# A minibinder for a CHRD domain-containing protein

Our target is a CHRD domain-containing protein from Erythrobacteraceae.

Target sequence: MRQFQNLARTSLVAASALALSACASYSANDPLDFGTRLAADLDGANEVPKLGDPDGSGDFLAALNAEGRMCYEMEARGTDLITAAHIHEGAAGVAGGVAAPLITPQLGQRANACTEIDAGLAQRILDNPGGFYVNLHNADYPAGAIRGQLRIVE

Starting binder: MSFEFDFKSEEEALMFFEKMLHLLIKAVLKRLEKLDNEDKERAIRKALEALDILYEEFSRHFDDPQHRAAFDVTYINTKLIMEQIREEVRKQ

The predicted pose of the binder on its target:
């Protein structure tokens, strides 16, 4: 549970502009070259019950294994400052609860991070990726500025 | 004695915390437009101190592990943004 806080203590000492502490262990090859590949196409039109940012778009790419190791990258475009990012459990058109937190993309940058999620959650995502979505929040759109359902990709 | 907040749910507390931190960042950016470089460094330091106080004050409202993780990540994200702003100021 407090794995993000421990990661933050070590990662935040690194320069914020680079967010590379999450990538330090990835220096070998493609950090997304394991497990099952996941993606989401983020758009303000996908948010419910209220539409998100009509100018906002983004993308999410991840690798997730059954043990709960997840490495991911994502980007937001055309939005105001993003203050939170999550995976939620909910089908398209449903507003669901938080399943896992994500490191947000900073202004003008892609987010890159690795984390551990509960293995039971990982299994549920892998069993039904379309029942989960990624969204990014800000003050203008506190329920979500942009959103996309997860799908398995090759 | 800490200041008490009476939220209907942990999700409501999390949304409020996220909004406060977003507004903190916007306020800092707006204030920096009007300050000399020495005053900019001071304003950023004060904002980082305020962030830490808010983090400590809110920390006990979250029992659910996933809400707690989201709370911690929100703090981390805000700190990264403030450090990026500080580095830009120091380059001037």
């Amino acid at each position: 549970m407090r794995q993000f806080q421990n990661l933050a203590r070590t990662s935040l000492v690194a320069a914020s502009a680079l967010a590379l502490s999450a990538c330090a262990s990835y220096s070998a090859n493609d950090p997304l070259d394991f497990g099952t590949r996941l993606a989401a196409d983020l758009d303000g039109a996908n948010e419910v019950p209220k539409l998100g940012d009509p100018d906002g778009s983004g993308d999410f790419l991840a690798a997730l294994n059954a043990e709960g190791r997840m490495c991911y990258e994502m980007e937001a475009r055309g939005t105001d400052l993003i203050t939170a990012a999550h995976i939620h459990e909910g089908a398209a058109g449903v507003a669901g609860g938080v399943a896992a937190p994500l490191i947000t993309p900073q202004l003008g940058q892609r987010a890159n991070a690795c984390t551990e999620i509960d293995a039971g959650l990982a299994q549920r995502i892998l069993d039904n990726p379309g029942g989960f979505y990624v969204n990014l929040h800000n003050a203008d759109y506190p329920a979500g500025a942009i959103r996309g359902q997860l799908r398995i990709v090759e | 004695m800490s200041f008490e907040f009476d939220f209907k749910s942990e999700e409501e507390a999390l949304m409020f915390f996220e909004k406060m931190l977003h507004l903190l960042i916007k306020a800092v950016l707006k204030r920096l437009e009007k300050l000399d470089n020495e005053d900019k460094e001071r304003a950023i330091r004060k904002a980082l101190e305020a962030l830490d106080i808010l983090y400590e004050e809110f920390s006990r409202h979250f029992d659910d592990p996933q809400h707690r993780a989201a709370f911690d990540v929100t703090y981390i994200n805000t700190k990264l943004i403030m450090e990026q702003i500080r580095e830009e100021v120091r380059k001037q």

All the structures and effects we discuss are computed from an assessment of the modelled interface, with no experiment behind them.

## Helices 1 and 3 against the target

We begin with Q66N, in the binder's helix 3, which scores above the starting design. Both amides only graze the target's V98 and A99. The binder shifts position, and its V73 loses contact with target I103, so the contacts do not explain the gain. This candidate becomes the parent, the design that later mutations build on until another outscores it.

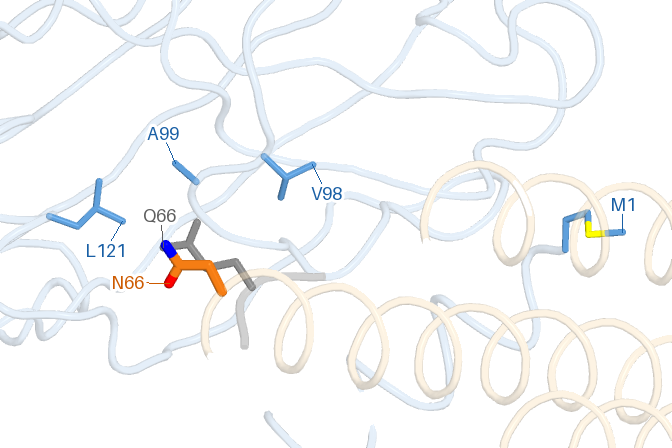
Q66N near target V98 and A99, with the old side chain gray, the new one orange and target residues blue. Dashes in these pictures mark polar contacts in a single prediction; the text goes by what most predictions agree on, which may be fewer bonds.

Next, K26M in helix 1, with A69S and E88Q in helix 3, scores below the parent. Binder K26 has a salt bridge to target D80 and touches A139, A69 rests on target P101, and E88 is peripheral. The candidate has no reliable pose. Losing a charge pair or putting a hydroxyl against proline could each cost something, but we cannot separate them.

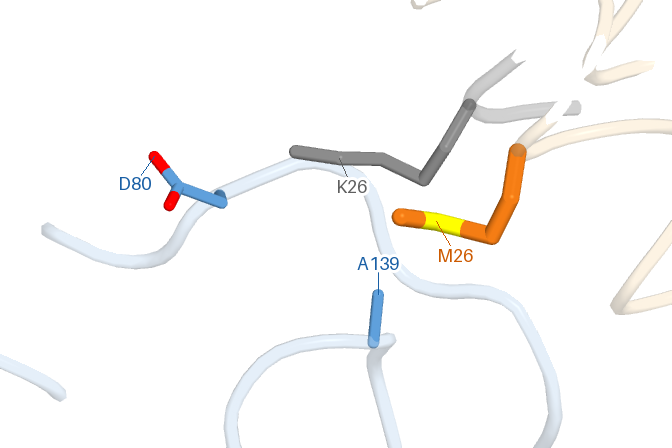
K26M with target D80 and A139.

Combining E18D, L80I and E88R takes us far below the parent. Again the model cannot place the binder with confidence. Of the three original residues, only helix 1's E18 makes a substantial contact, a hydrogen bond to target H86. Aspartate, one carbon shorter, may not reach, though the other mutations could contribute.

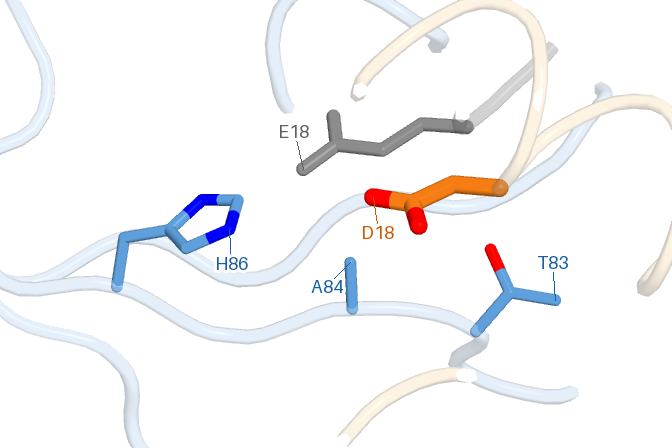
E18D with target T83, A84 and H86.

H22A, in helix 1, scores far above the parent. The histidine lies against target A139, while alanine fits against both A139 and T83, and binder K19 gains contact with target P142. Removing the ring probably lets the helix settle more snugly. We carry H22A forward.

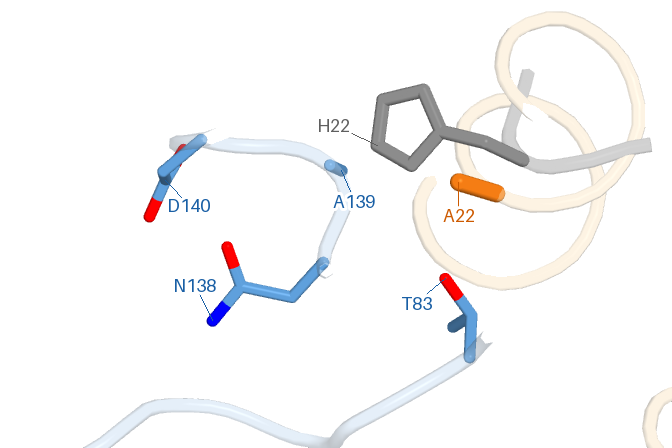
H22A with target T83, N138, A139 and D140.

With L14D, also in helix 1, the candidate falls far below the parent. The leucine only brushes target V98, and aspartate makes no lasting contact. Yet binder E11 loses its hydrogen bond to V98's backbone, and binder A69 and I81 come away from target P101 and T83. Perhaps the leucine supports the arrangement of the helices in a way a short, charged side chain cannot.

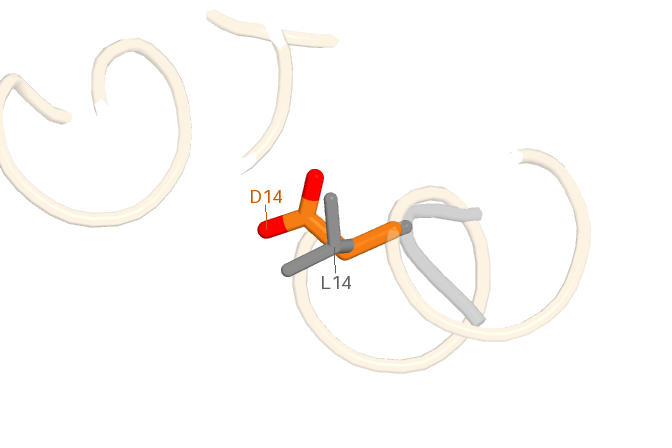
L14D, with the old binder laid onto the new pose and no target residue close enough to draw.

E18Q scores below the parent. Like glutamate, glutamine lies against target A84 and hydrogen-bonds to H86. Meanwhile, the bond to target V98's backbone passes from binder E11 to N66. Since the local contacts survive, we might infer that the negative charge matters, as a carboxylate is generally a stronger acceptor than an amide.

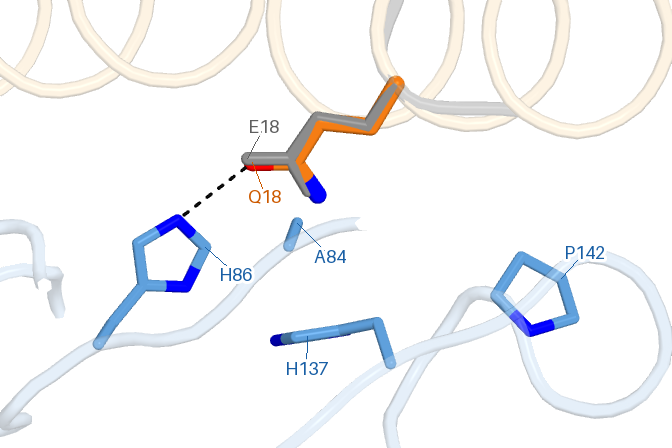
E18Q with target A84, H86, H137 and P142, the old binder laid onto the new pose.

Now take E11L, A22L and N66Y, which together score far below the parent. Leucine at 11 gives up the hydrogen bond to target V98, leucine at 22 keeps T83 but loses A139, and tyrosine at 66 finds no stable partner. The binder moves, shedding contacts with target P142 and P101 and the salt bridge that its K26 now makes with D140. Crowding at 22 is one plausible cause.

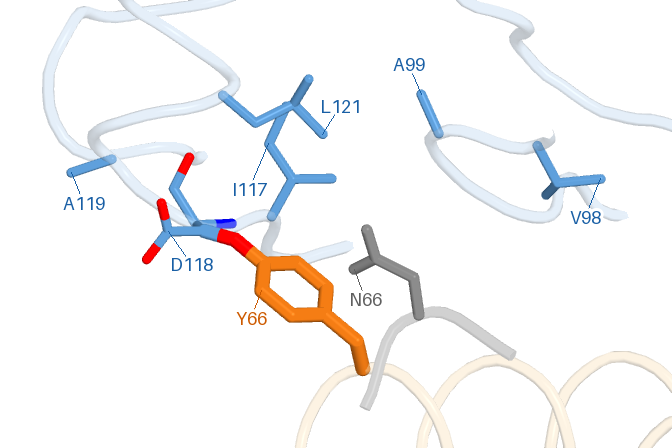
N66Y with target V98, A99 and nearby I117, D118, A119 and L121.

## The target's 102–107 stretch and its surroundings

Q84H, in helix 3, scores level with the parent, so we keep glutamine. Both side chains lie against target L107, but only glutamine hydrogen-bonds to its backbone. That bond appears dispensable when the packing remains.

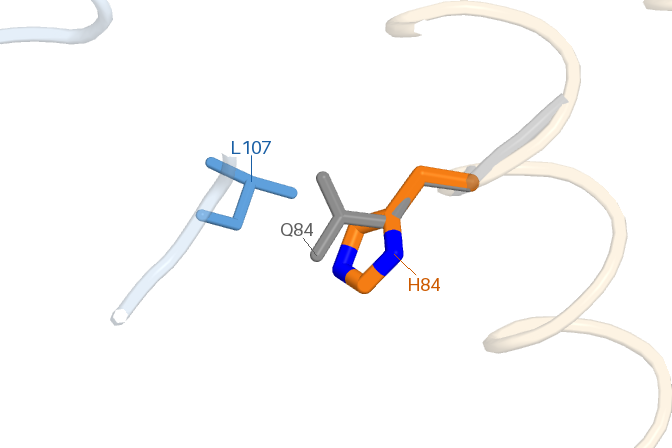
Q84H with target L107, the old binder laid onto the new pose.

N77M, in the same helix, lands far below the parent. The asparagine hydrogen-bonds to the backbone of target L102 and T104 and to T104's side chain, while nestling against I103 and T104. With methionine, no dependable pose emerges. An amide can both donate and accept hydrogen bonds, and methionine presumably leaves those target groups without a partner.

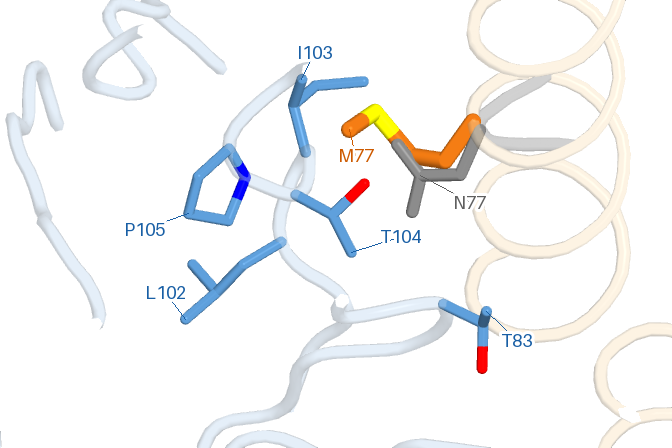
N77M with target T83 and L102 through P105, the variant laid onto the earlier pose.

Back in helix 1, K26Q makes no real difference, and lysine stays. Glutamine preserves the contact with target A139 but loses the salt bridge to D140. That charge pair seems to add little, as is common where water competes for the charges.

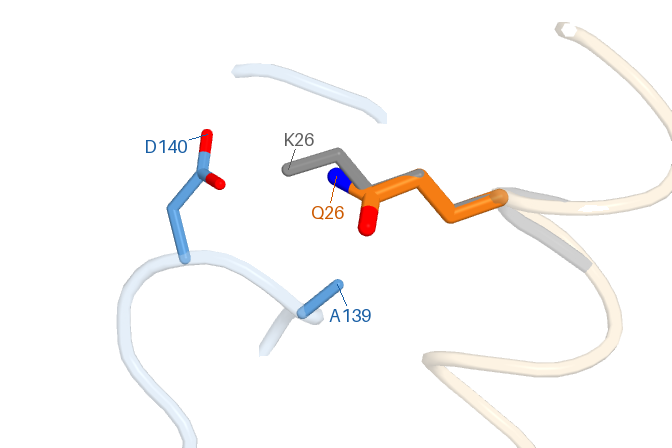
K26Q with target A139 and D140, the old binder laid onto the new pose.

The combination of K19V, I81Y and Q84N scores far below the parent. Valine at 19 still meets target P142. Tyrosine at 81 keeps target L81 but trades T83 for Q106, and the shorter amide at 84 loses L107. Binder I25 slides from target T83 to L81, and N77 loses its backbone bonds to target L102 and T104. The bulky tyrosine may displace helix 3, although nothing isolates it.

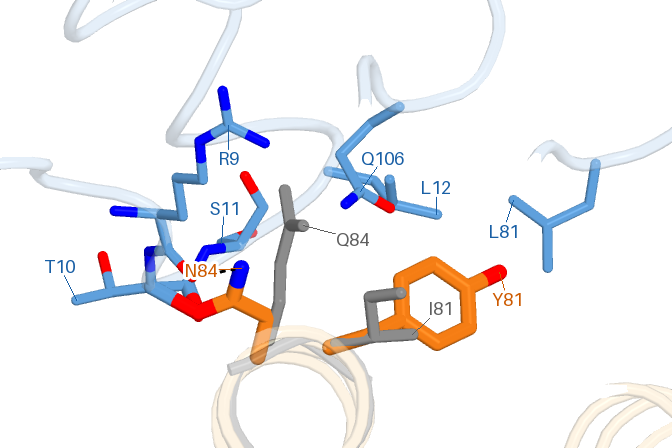
I81Y and Q84N with target L81, Q106 and R9 through L12, the old binder laid onto the new pose.

On its own, L80I ties with the parent and is not kept. Either isomer at this helix 3 position makes only a glancing contact with target Q106, so the change in branching has little to act on.

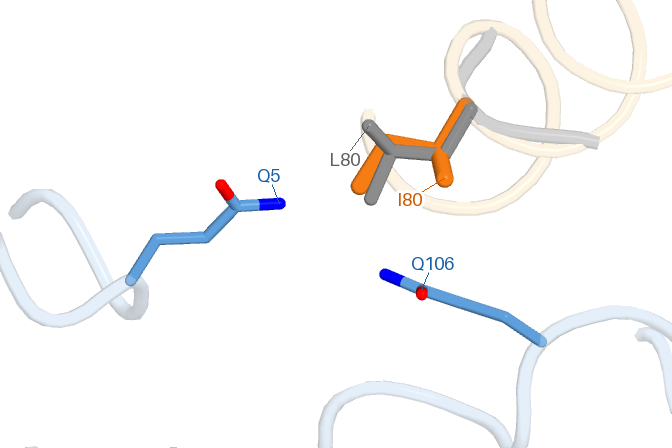
L80I with target Q5 and Q106.

V73T, L80Y and Q84V, all in helix 3, put the candidate below the parent. Threonine still touches target P101, tyrosine now leans on Q106, and valine keeps L107 without the hydrogen bond. Binder I81 also gains Q106, but N77 loses its bond to target T104's side chain. That loss, or a hydroxyl beside the nonpolar proline, may outweigh the added packing.

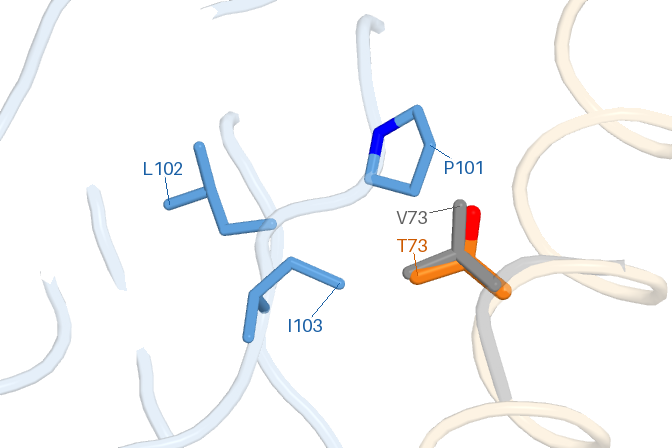
V73T with target P101, L102 and I103.

H67Y, V73M and E88R, spread along helix 3, score above the parent. H67 and E88 have no lasting target contacts, whereas tyrosine packs against V98 and arginine against L107, each hydrogen-bonding to that target residue's backbone. Methionine extends valine's contact with target P101 across L102 and I103, a nonpolar patch suited to a long, flexible side chain.

Binder N66 also gains A99 and a bond to V98's backbone, which E11 loses, and binder I81's backbone bonds to target Q106. We cannot divide the credit, and all three mutations enter the parent.

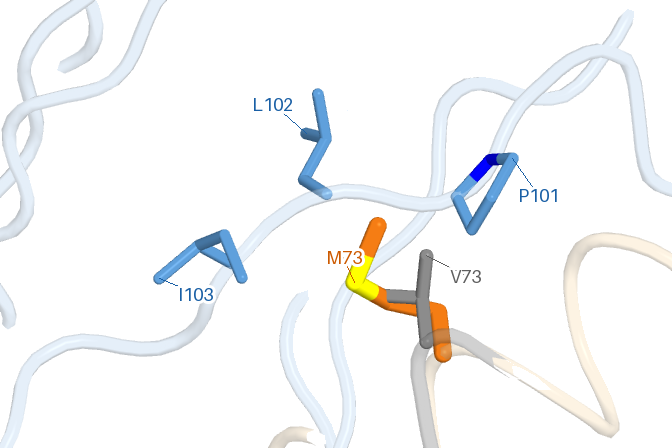
V73M with target P101, L102 and I103.

## Helix 1 and the binder's periphery

L14A scores below this parent. Leucine skims the target's H86 and V98, and alanine has no stable contact. Further away, binder M15 loses target A143, and N66 loses both V98 and A99. Since alanine and aspartate each disturb other contacts, leucine's nonpolar bulk probably plays a supporting role.

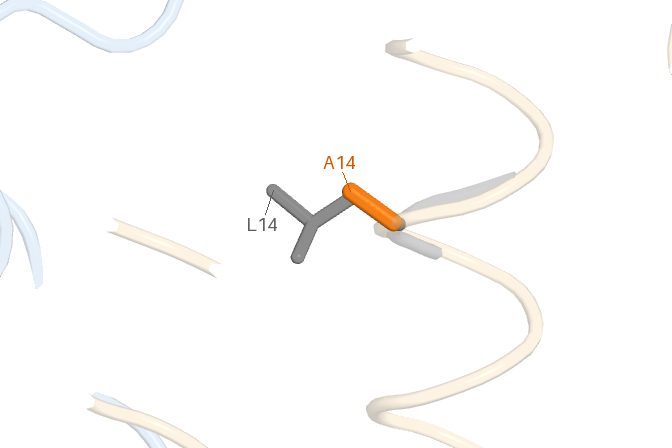
L14A, with the old binder laid onto the new pose and no target residue within drawing range.

The loop mutations E4N, D6N and D63S leave us level with the parent, which we retain. None of these binder positions engages the target before or after, consistent with their charges mattering little.

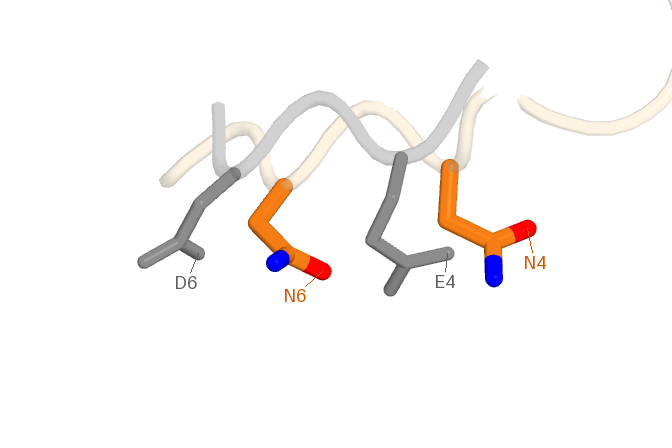
E4N and D6N, with no target residue near enough to show.

Reversing a charge at the end of helix 3 with K91E also scores on a par with the parent, and we keep lysine. Neither side chain holds a target contact.

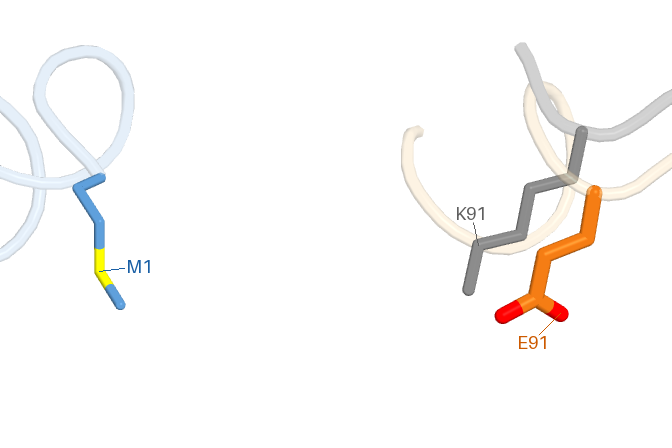
K91E with target M1.

E18A drops far below the parent. Alanine cannot make glutamate's hydrogen bond to target H86 and offers less surface to A84, and the pose becomes uncertain. Together with E18Q, this suggests that both the polar group and its charge count. It also makes E18D the likeliest cause of the earlier drop, since its companions L80I and E88R are tolerated in other backgrounds.

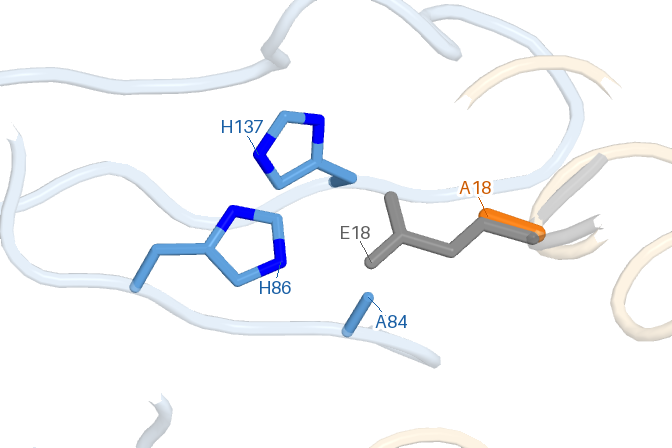
E18A with target A84, H86 and H137, the variant laid onto the earlier pose.

## What this target wants

The best design carries H22A, Q66N, H67Y, V73M and E88R. It scores far above the start, with a confidently predicted interface.

Its sequence: MSFEFDFKSEEEALMFFEKMLALLIKAVLKRLEKLDNEDKERAIRKALEALDILYEEFSRHFDDPNYRAAFDMTYINTKLIMEQIRERVRKQ

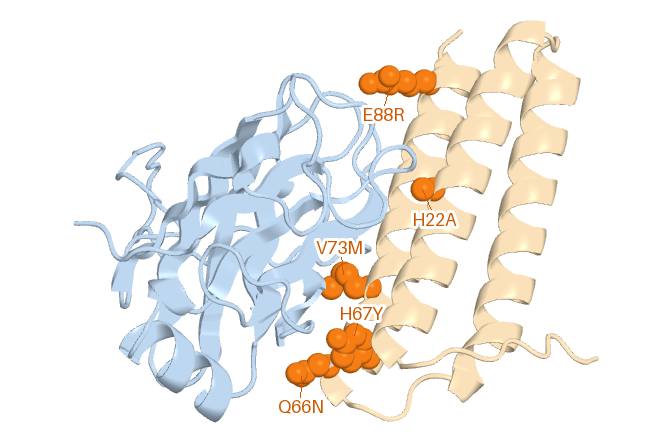
The whole final complex, with the target pale blue, the binder pale orange and the mutated side chains as orange spheres.

The predictions favor two polar anchors on the binder: glutamate at 18 for target H86, and asparagine at 77 for target L102 and T104. Along helix 1, they favor a small alanine at 22 against target T83 and A139, and leucine at 14, apparently for support.

Along helix 3, they favor nonpolar packing, with A69 on target P101, M73 across P101 to I103, and I81 against target L81 and T83. On either side, binder N66 and Y67 hydrogen-bond to target V98's backbone, and Q84 and R88 to L107's. The evidence for Y67, M73 and R88 applies to them as a group, and A69 and I81 are never changed alone.

There is room to vary the binder's loop charges and position 91, and to use glutamine at 26, isoleucine at 80 or histidine at 84. The predictions argue against shortening or neutralizing E18, restoring bulk at 22, shrinking or charging L14, and exchanging N77's amide for a nonpolar side chain.